# Designing an antibody against Stage V sporulation protein S

A glutamate near the end of a helix stands out on our target, bacterial Stage V sporulation protein S: both chains of the starting antibody Fv reach it.

Target sequence: MDLIKVSATSRTSAVAGAIAGIFRERQSVNVQAIGASAVNQAVKALALARNYLAEDGYDVVGIPEFVDVEIDGNIRTAIRITVVQR

Starting design: VH: EVQLVESGGGVVQPGGSLRLSCVASGFTFKDNGMNWVRQAPGKGLEWVAFVSLRNKIQYYAESVRGRFTISRDDSKNTVFLQMDSLRPEDTAIYYCAKKERRDGGRVDRLVFAHWGQGTLVTVSS VL: QSALTQPASVSGSPGQSITISCTGTTSGVLSLEYVSWYQQHPGKAPKAIIFDASKRPSGISNRFSGSKFGNTASLTISGLQAEDEADYYCAANGSPIKYLFGGGTKVTVL

Here is the predicted structure of the unmutated complex.
Amino acid sequence: MDLIKVSATSRTSAVAGAIAGIFRERQSVNVQAIGASAVNQAVKALALARNYLAEDGYDVVGIPEFVDVEIDGNIRTAIRITVVQR
Amino acid sequence: EVQLVESGGGVVQPGGSLRLSCVASGFTFKDNGMNWVRQAPGKGLEWVAFVSLRNKIQYYAESVRGRFTISRDDSKNTVFLQMDSLRPEDTAIYYCAKKERRDGGRVDRLVFAHWGQGTLVTVSS
Amino acid sequence: QSALTQPASVSGSPGQSITISCTGTTSGVLSLEYVSWYQQHPGKAPKAIIFDASKRPSGISNRFSGSKFGNTASLTISGLQAEDEADYYCAANGSPIKYLFGGGTKVTVL
């Protein structure tokens, strides 16, 4: 499953376009963020992506989970949002 | 050339019903979402309803929710607006409109690039 | 009140430049990055003149330009001509998933 990593400085419109593009092609995508500001950007991007995908008849939702990821030898806790249609 | 032709407008009493039609040509109708946009006399544009590809998703303006139903028949290249429980404030020219999307499908362009000439609905006693 | 606020009217003389604003409210507007602008002459259907905030469709004069800054989009008409006398509407995505038009601006050419 494709993974989009979102940072605090990511532009919500660019992330939303990536979510929509990957979802149109593969009907699934994961969005991942570490920290409050990055999570905020990820959630805003998903809200925009829902508008984009509605044109195609995809009614998408995000399912958030905690995941541990290794970054430079350290375990960090991220939020991973699985984008699926309902 | 893209063409959108609305029909079915007319004069109706409050509480009445009308069904508008919009026949499309010049593009692959089944691959495009369709919209209705209305304009009351002397007033601005108001988006009314949307239907997605494959008739999966419909959205309505709050002012018409529960009274209007958008639908499509891809075999006839036609989008419909069923209007029930009509009110005087529904008096308007009703346009059929098509948005365009570009850039490989990743960036959604929210522009109503194609409009019909409209059909007039008048709700009065 | 519309979620996108435009001035009711703007006027100018031939050859001048005018600017029409479109300001999003705090509710119902997600982004002005993809705002579009429509020109409508009396008795005619609207015509798209700007999309993606600043891009022109084929056949639209470069006298029309669009920009955005903060929560405001702007349409500028340079070299104003009599044929520019019309109503102008901005549009953007709203929240929840819906489409929003501004209230419209009547442009008068003096």

That glutamate is target E55. Antibody residues are labelled heavy or light, and numbering is sequential along each chain. Each trial makes one substitution in the template, the best design so far. All structures and binding effects here come from computation, not experiment.

## Trial 1: heavy I57L

Heavy I57, in CDR-H2, rests against target A54, G57, Y58 and D59. What does I57L do to the strength of the complex?

Prediction: It strengthens it, and this variant becomes the template. Leucine touches the same residues, and light Y34 gains contact with target L48. Moving the side-chain branch outward may improve the fit.

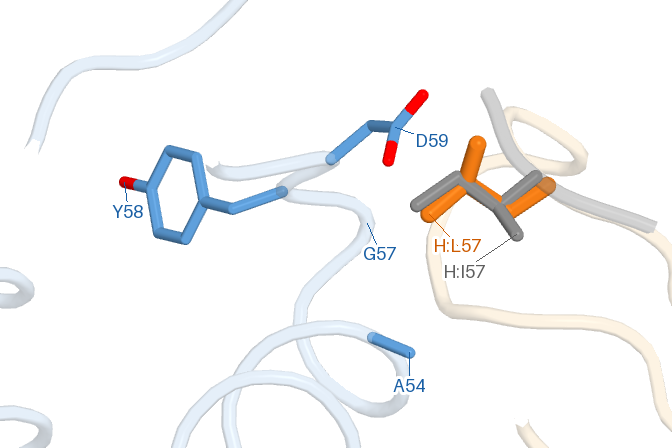
Heavy I57L beside target A54, G57, Y58 and D59, with the old side chain gray, the new orange and the target blue. In every panel, a dashed line is a polar contact in that particular model; some don't hold up in repeat predictions, and the text doesn't count them.

## Trial 2: light G94N

Light G94, in CDR-L3, grazes target N51. Is G94N worse at binding than the template?

Prediction: No, it is equivalent, and the template stays. Asparagine finds no lasting partner. Heavy L110 gains target L48, perhaps offsetting lost light-chain contacts with target S13 and Y52.

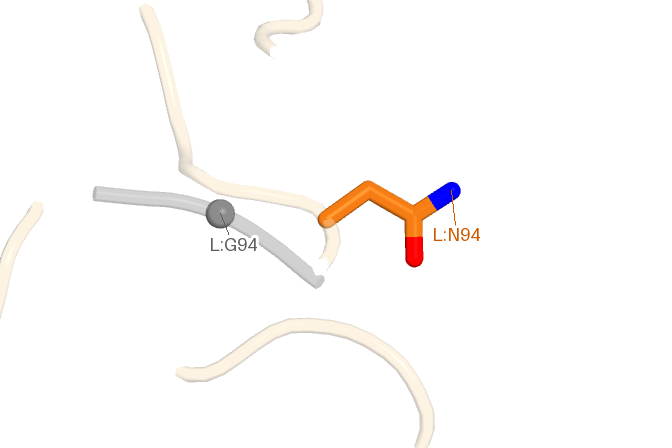
Light G94N, with no target residue close enough to draw.

## Trial 3: heavy N32D

Heavy N32, in CDR-H1, only brushes target E55. What happens to binding with N32D?

Prediction: Binding stays put, as does the template. Aspartate makes no steady contact, which may explain why its charge is tolerated.

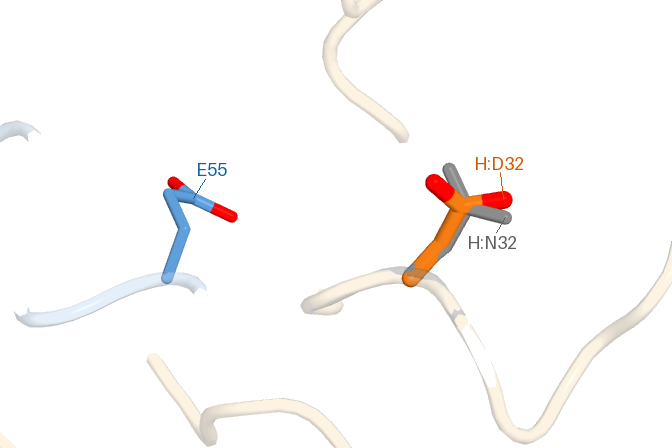
Heavy N32D near target E55.

## Trial 4: heavy L53E

Heavy L53, in CDR-H2, touches target D56 and shares a backbone-to-backbone hydrogen bond with target E55. Does L53E help or hurt?

Prediction: Neither, so leucine stays. Glutamate keeps both contacts, despite bringing like charge near target D56. The backbone probably matters most here.

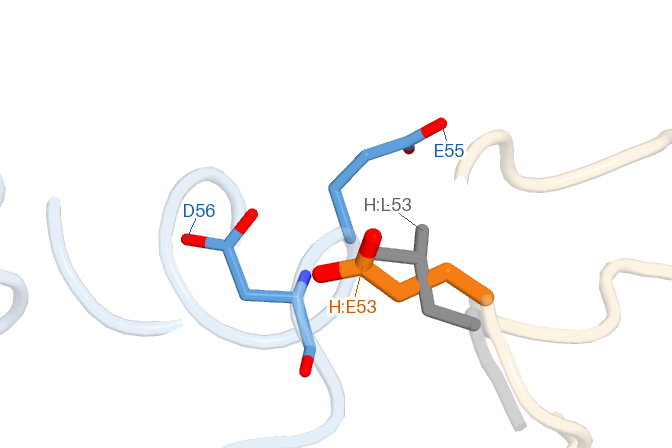
Heavy L53E beside target E55 and D56.

## Trial 5: heavy L57F

Heavy L57 covers target A54, G57, Y58 and D59. What does L57F do to the strength of the complex?

Prediction: It weakens it. Phenylalanine keeps the loop contacts but loses target A54, suggesting that the ring fits poorly where helix meets loop.

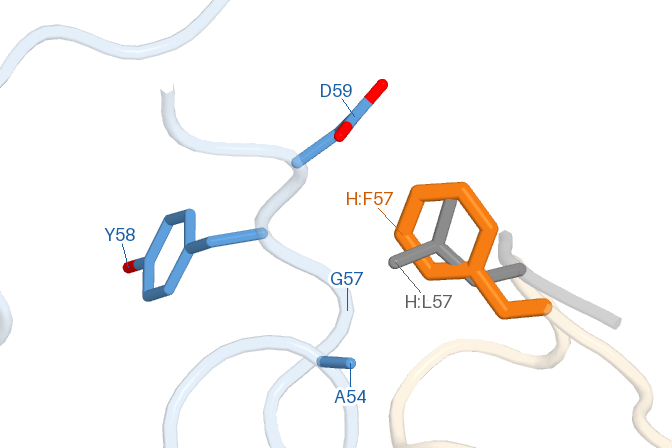
Heavy L57F beside target A54, G57, Y58 and D59.

## Trial 6: heavy L57V

The template still has heavy L57 on that patch. Is L57V worse at binding?

Prediction: Yes, it is worse. Valine reaches only target G57 and D59, and heavy L53 loses its backbone bond to target E55. Valine seems too short.

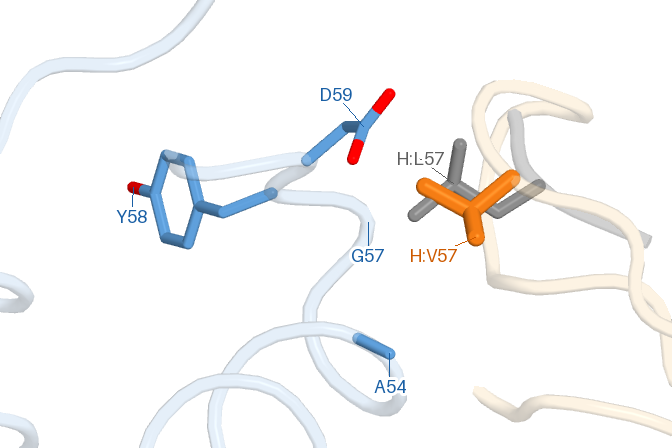
Heavy L57V beside target A54, G57, Y58 and D59.

## Trial 7: heavy L53I

Heavy L53 bonds to the backbone of target E55 and lies against D56. What happens to binding with L53I?

Prediction: Binding holds steady, and the template is unchanged. Both contacts survive, again suggesting a tolerant position.

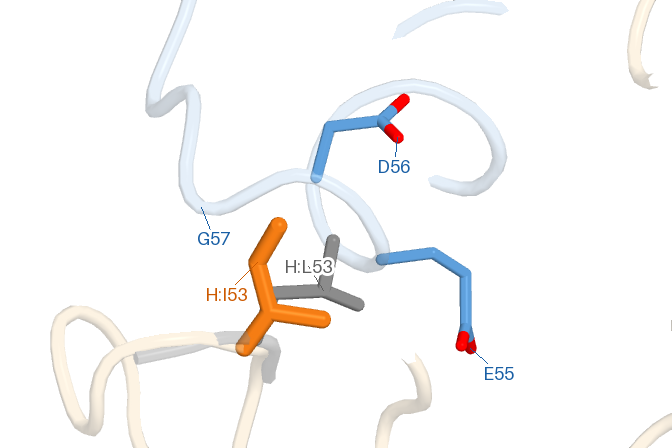
Heavy L53I beside target E55, D56 and G57.

## Trial 8: light I97N

Light I97, in CDR-L3, touches target R50, N51 and A54. Does I97N help or hurt?

Prediction: It helps and joins the template. Asparagine leaves target R50, keeps N51 and A54, and hydrogen-bonds to E55. A small amide plausibly suits this polar stretch better than a hydrocarbon.

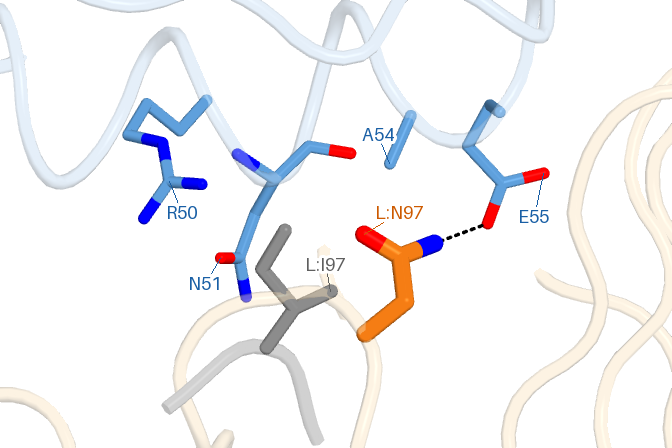
Light I97N beside target R50, N51, A54 and E55.

## Trial 9: heavy R106Y

Heavy R106, in CDR-H3, sits near target R24, another positive charge. What does R106Y do to the strength of the complex?

Prediction: It weakens it. Tyrosine meets target G17 and G21, and its backbone bonds to R24. However, heavy L110 leaves target L48 and light N97 loses its bond to target E55, which may outweigh those gains.

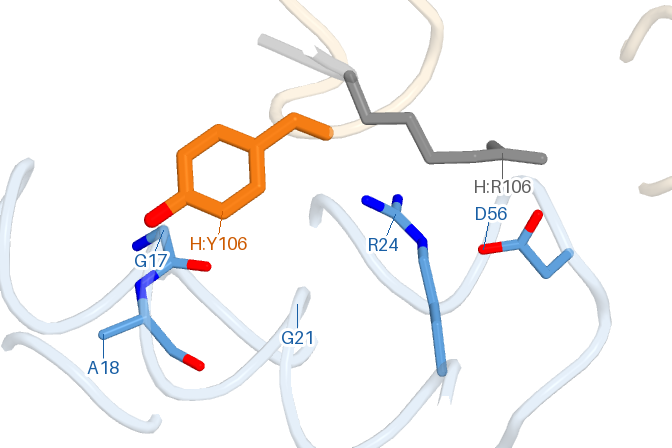
Heavy R106Y near target G17, G21 and R24.

## Trial 10: light N97H

Light N97 touches target N51 and A54 and bonds to E55. Is N97H worse at binding than the template?

Prediction: Yes, it is worse. Histidine lies against target R50 and A54 without the hydrogen bond. Its ring probably cannot sit where the amide does.

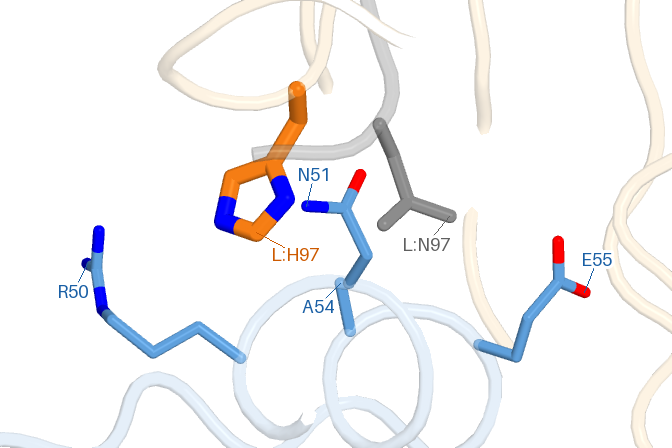
Light N97H beside target R50, N51, A54 and E55.

## Trial 11: heavy G33S

Heavy G33, in CDR-H1, hydrogen-bonds through its backbone to target E55. What happens to binding with G33S?

Prediction: Binding decreases. Serine also bonds to target E55, but heavy F50 loses target A54 and heavy L110 loses target L48. Even a small side chain may disturb the packing here.

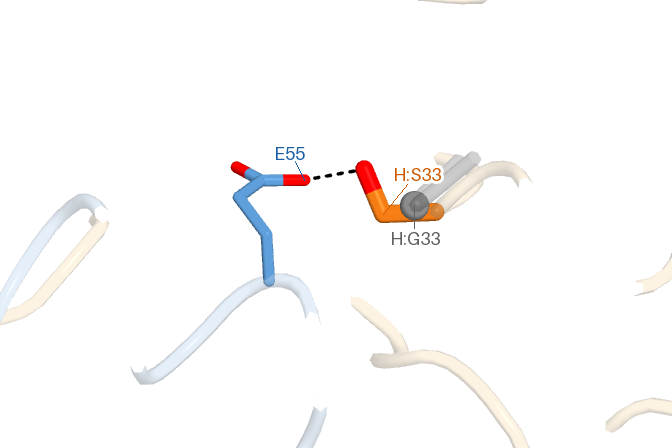
Heavy G33S beside target E55.

## Trial 12: heavy D108V

Heavy D108, in CDR-H3, forms a salt bridge with target R24 and touches Y52. Does D108V help or hurt?

Prediction: It helps and is carried forward. Valine gives up the bridge and nestles against target Y52 and E55, while heavy R106 bonds to the backbone of target G17. A nonpolar group likely suits the aromatic ring and nearby acid better.

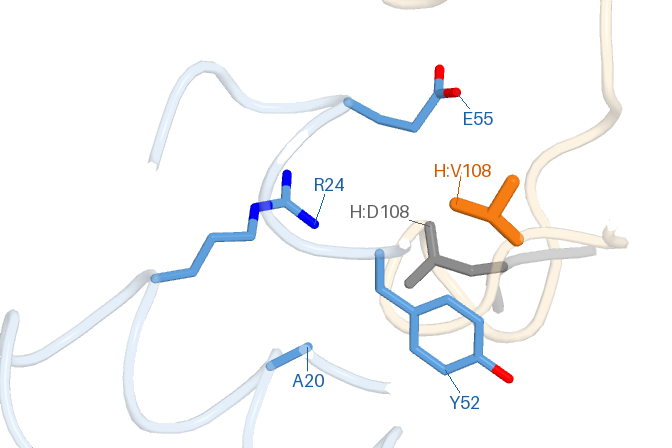
Heavy D108V near target R24, Y52 and E55.

## Trial 13: heavy L110Y

Heavy L110, in CDR-H3, leans on target L48. What does L110Y do to the strength of the complex?

Prediction: It weakens it greatly. Tyrosine adds target N51 and Y52, but heavy G33 loses its bond to target E55 and light L30 leaves target A47. The extra bulk may unseat other loops.

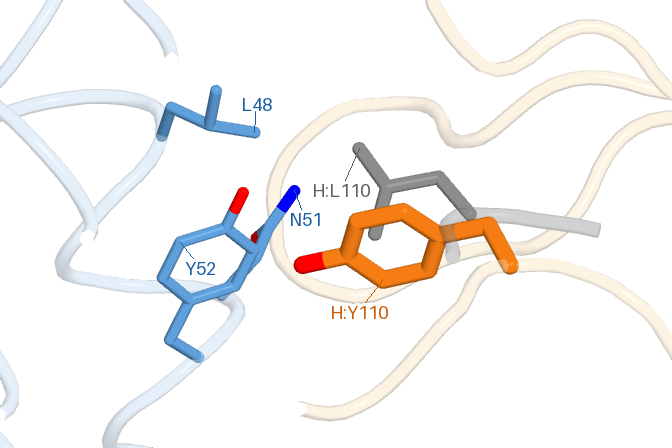
Heavy L110Y beside target L48, N51 and Y52.

## Trial 14: light G94S

Light G94 now has no lasting target contact. Is G94S worse at binding than the template?

Prediction: Yes, far worse. The antibody can no longer be placed reliably on the target. Contacts do not explain this, especially since the larger asparagine is tolerated in an earlier template.

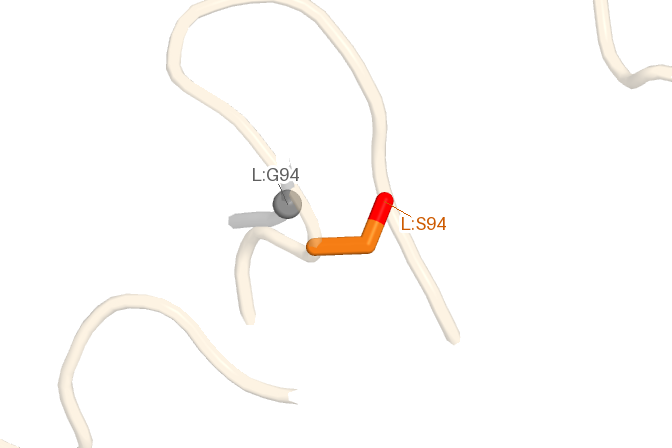
Light G94S, with no target residue near enough to show.

## Trial 15: heavy L57M

Heavy L57 still spans target A54, G57, Y58 and D59. What happens to binding with L57M?

Prediction: Binding drops sharply. No dependable structure emerges, so there are no contacts to interpret. Together, the variants here suggest that leucine's shape matters more than hydrophobicity alone.

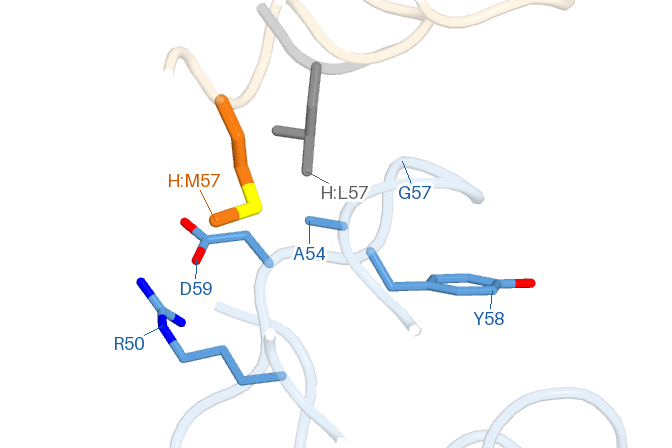
Heavy L57M near target A54, G57, Y58 and D59.

## Trial 16: heavy Y59F

Heavy Y59, in CDR-H2, skims target A54 and D59. Does Y59F help or hurt?

Prediction: It hurts badly. Phenylalanine settles on target A54, while contacts elsewhere with target A47, L48 and E55 disappear. The hydroxyl may help position the antibody, though no hydrogen bond to the target accounts for this.

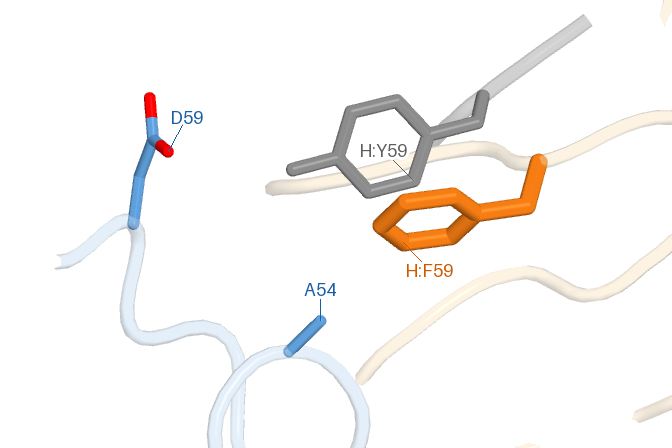
Heavy Y59F beside target A54 and D59.

## Trial 17: light N97P

In this template, light N97 only grazes target N51 and A54. What does N97P do to the strength of the complex?

Prediction: It weakens it greatly. Proline presses on target R50 and N51, and heavy G33 and S52 lose target E55. Its rigid backbone may reshape the loop.

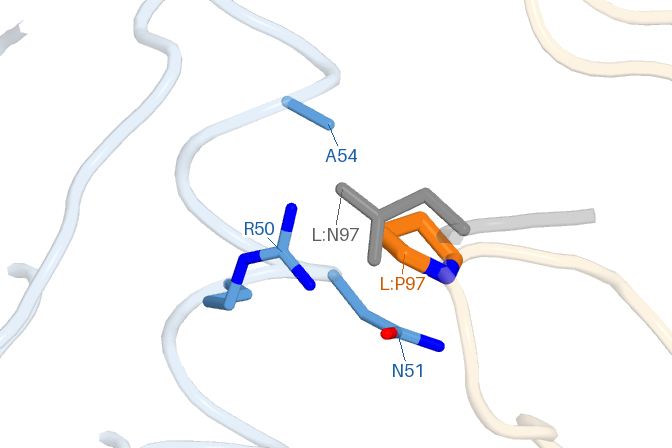
Light N97P beside target R50, N51 and A54.

## Trial 18: light Y34H

Light Y34, in CDR-L1, rests on target L48. Is Y34H worse at binding than the template?

Prediction: Yes, it is worse. Histidine touches and hydrogen-bonds to target Y52, and the antibody shifts. Heavy G33 and L53 lose their backbone bonds to target E55, probably costing more than the new bond provides.

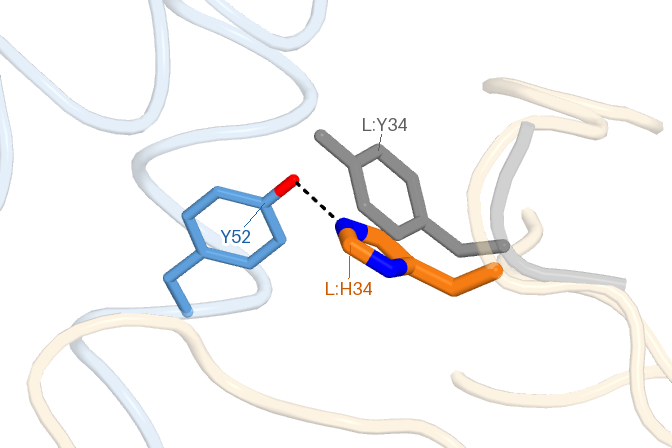
Light Y34H beside target Y52, with the old antibody laid onto the new pose.

## The final design

The best design carries heavy I57L, heavy D108V and light I97N. It is predicted to bind far better than the start, with moderate confidence in the modelled interface.

Final design: VH: EVQLVESGGGVVQPGGSLRLSCVASGFTFKDNGMNWVRQAPGKGLEWVAFVSLRNKLQYYAESVRGRFTISRDDSKNTVFLQMDSLRPEDTAIYYCAKKERRDGGRVVRLVFAHWGQGTLVTVSS VL: QSALTQPASVSGSPGQSITISCTGTTSGVLSLEYVSWYQQHPGKAPKAIIFDASKRPSGISNRFSGSKFGNTASLTISGLQAEDEADYYCAANGSPNKYLFGGGTKVTVL

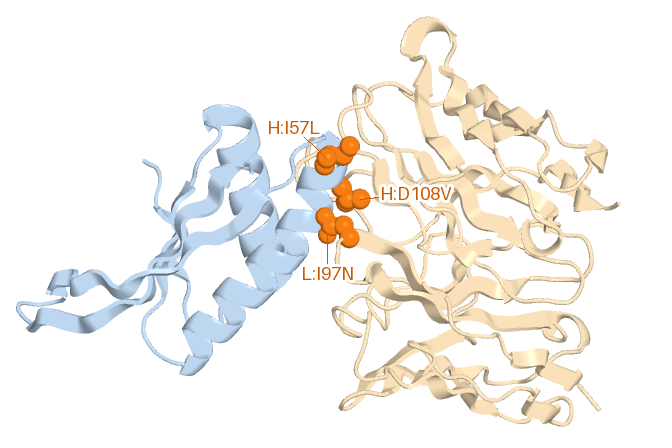
The final complex, target pale blue and antibody pale orange, with heavy I57L, heavy D108V and light I97N as orange spheres.

## What this target wants

The predictions favor surrounding target E55 with backbone hydrogen bonds from heavy G33 and L53 and packing from heavy F50 and S52. Heavy R54 and R101 hold neighboring target D56.

They also favor aliphatic side chains of well-matched shape: leucine at heavy 57 where the target helix ends, valine at heavy 108 against target Y52, and leucine at heavy 110 against target L48. Asparagine does best of the residues tried at light 97, although its hydrogen bond does not persist in the final model. Heavy 32 and 53 tolerate the changes tried.

The predictions argue against rings at heavy 57, 106 and 110 or light 97, serine in place of heavy G33 or light G94, and the replacements tried for heavy Y59 and light Y34. Extra local contacts often fail to improve predicted binding when the hold on target E55 or L48 loosens elsewhere.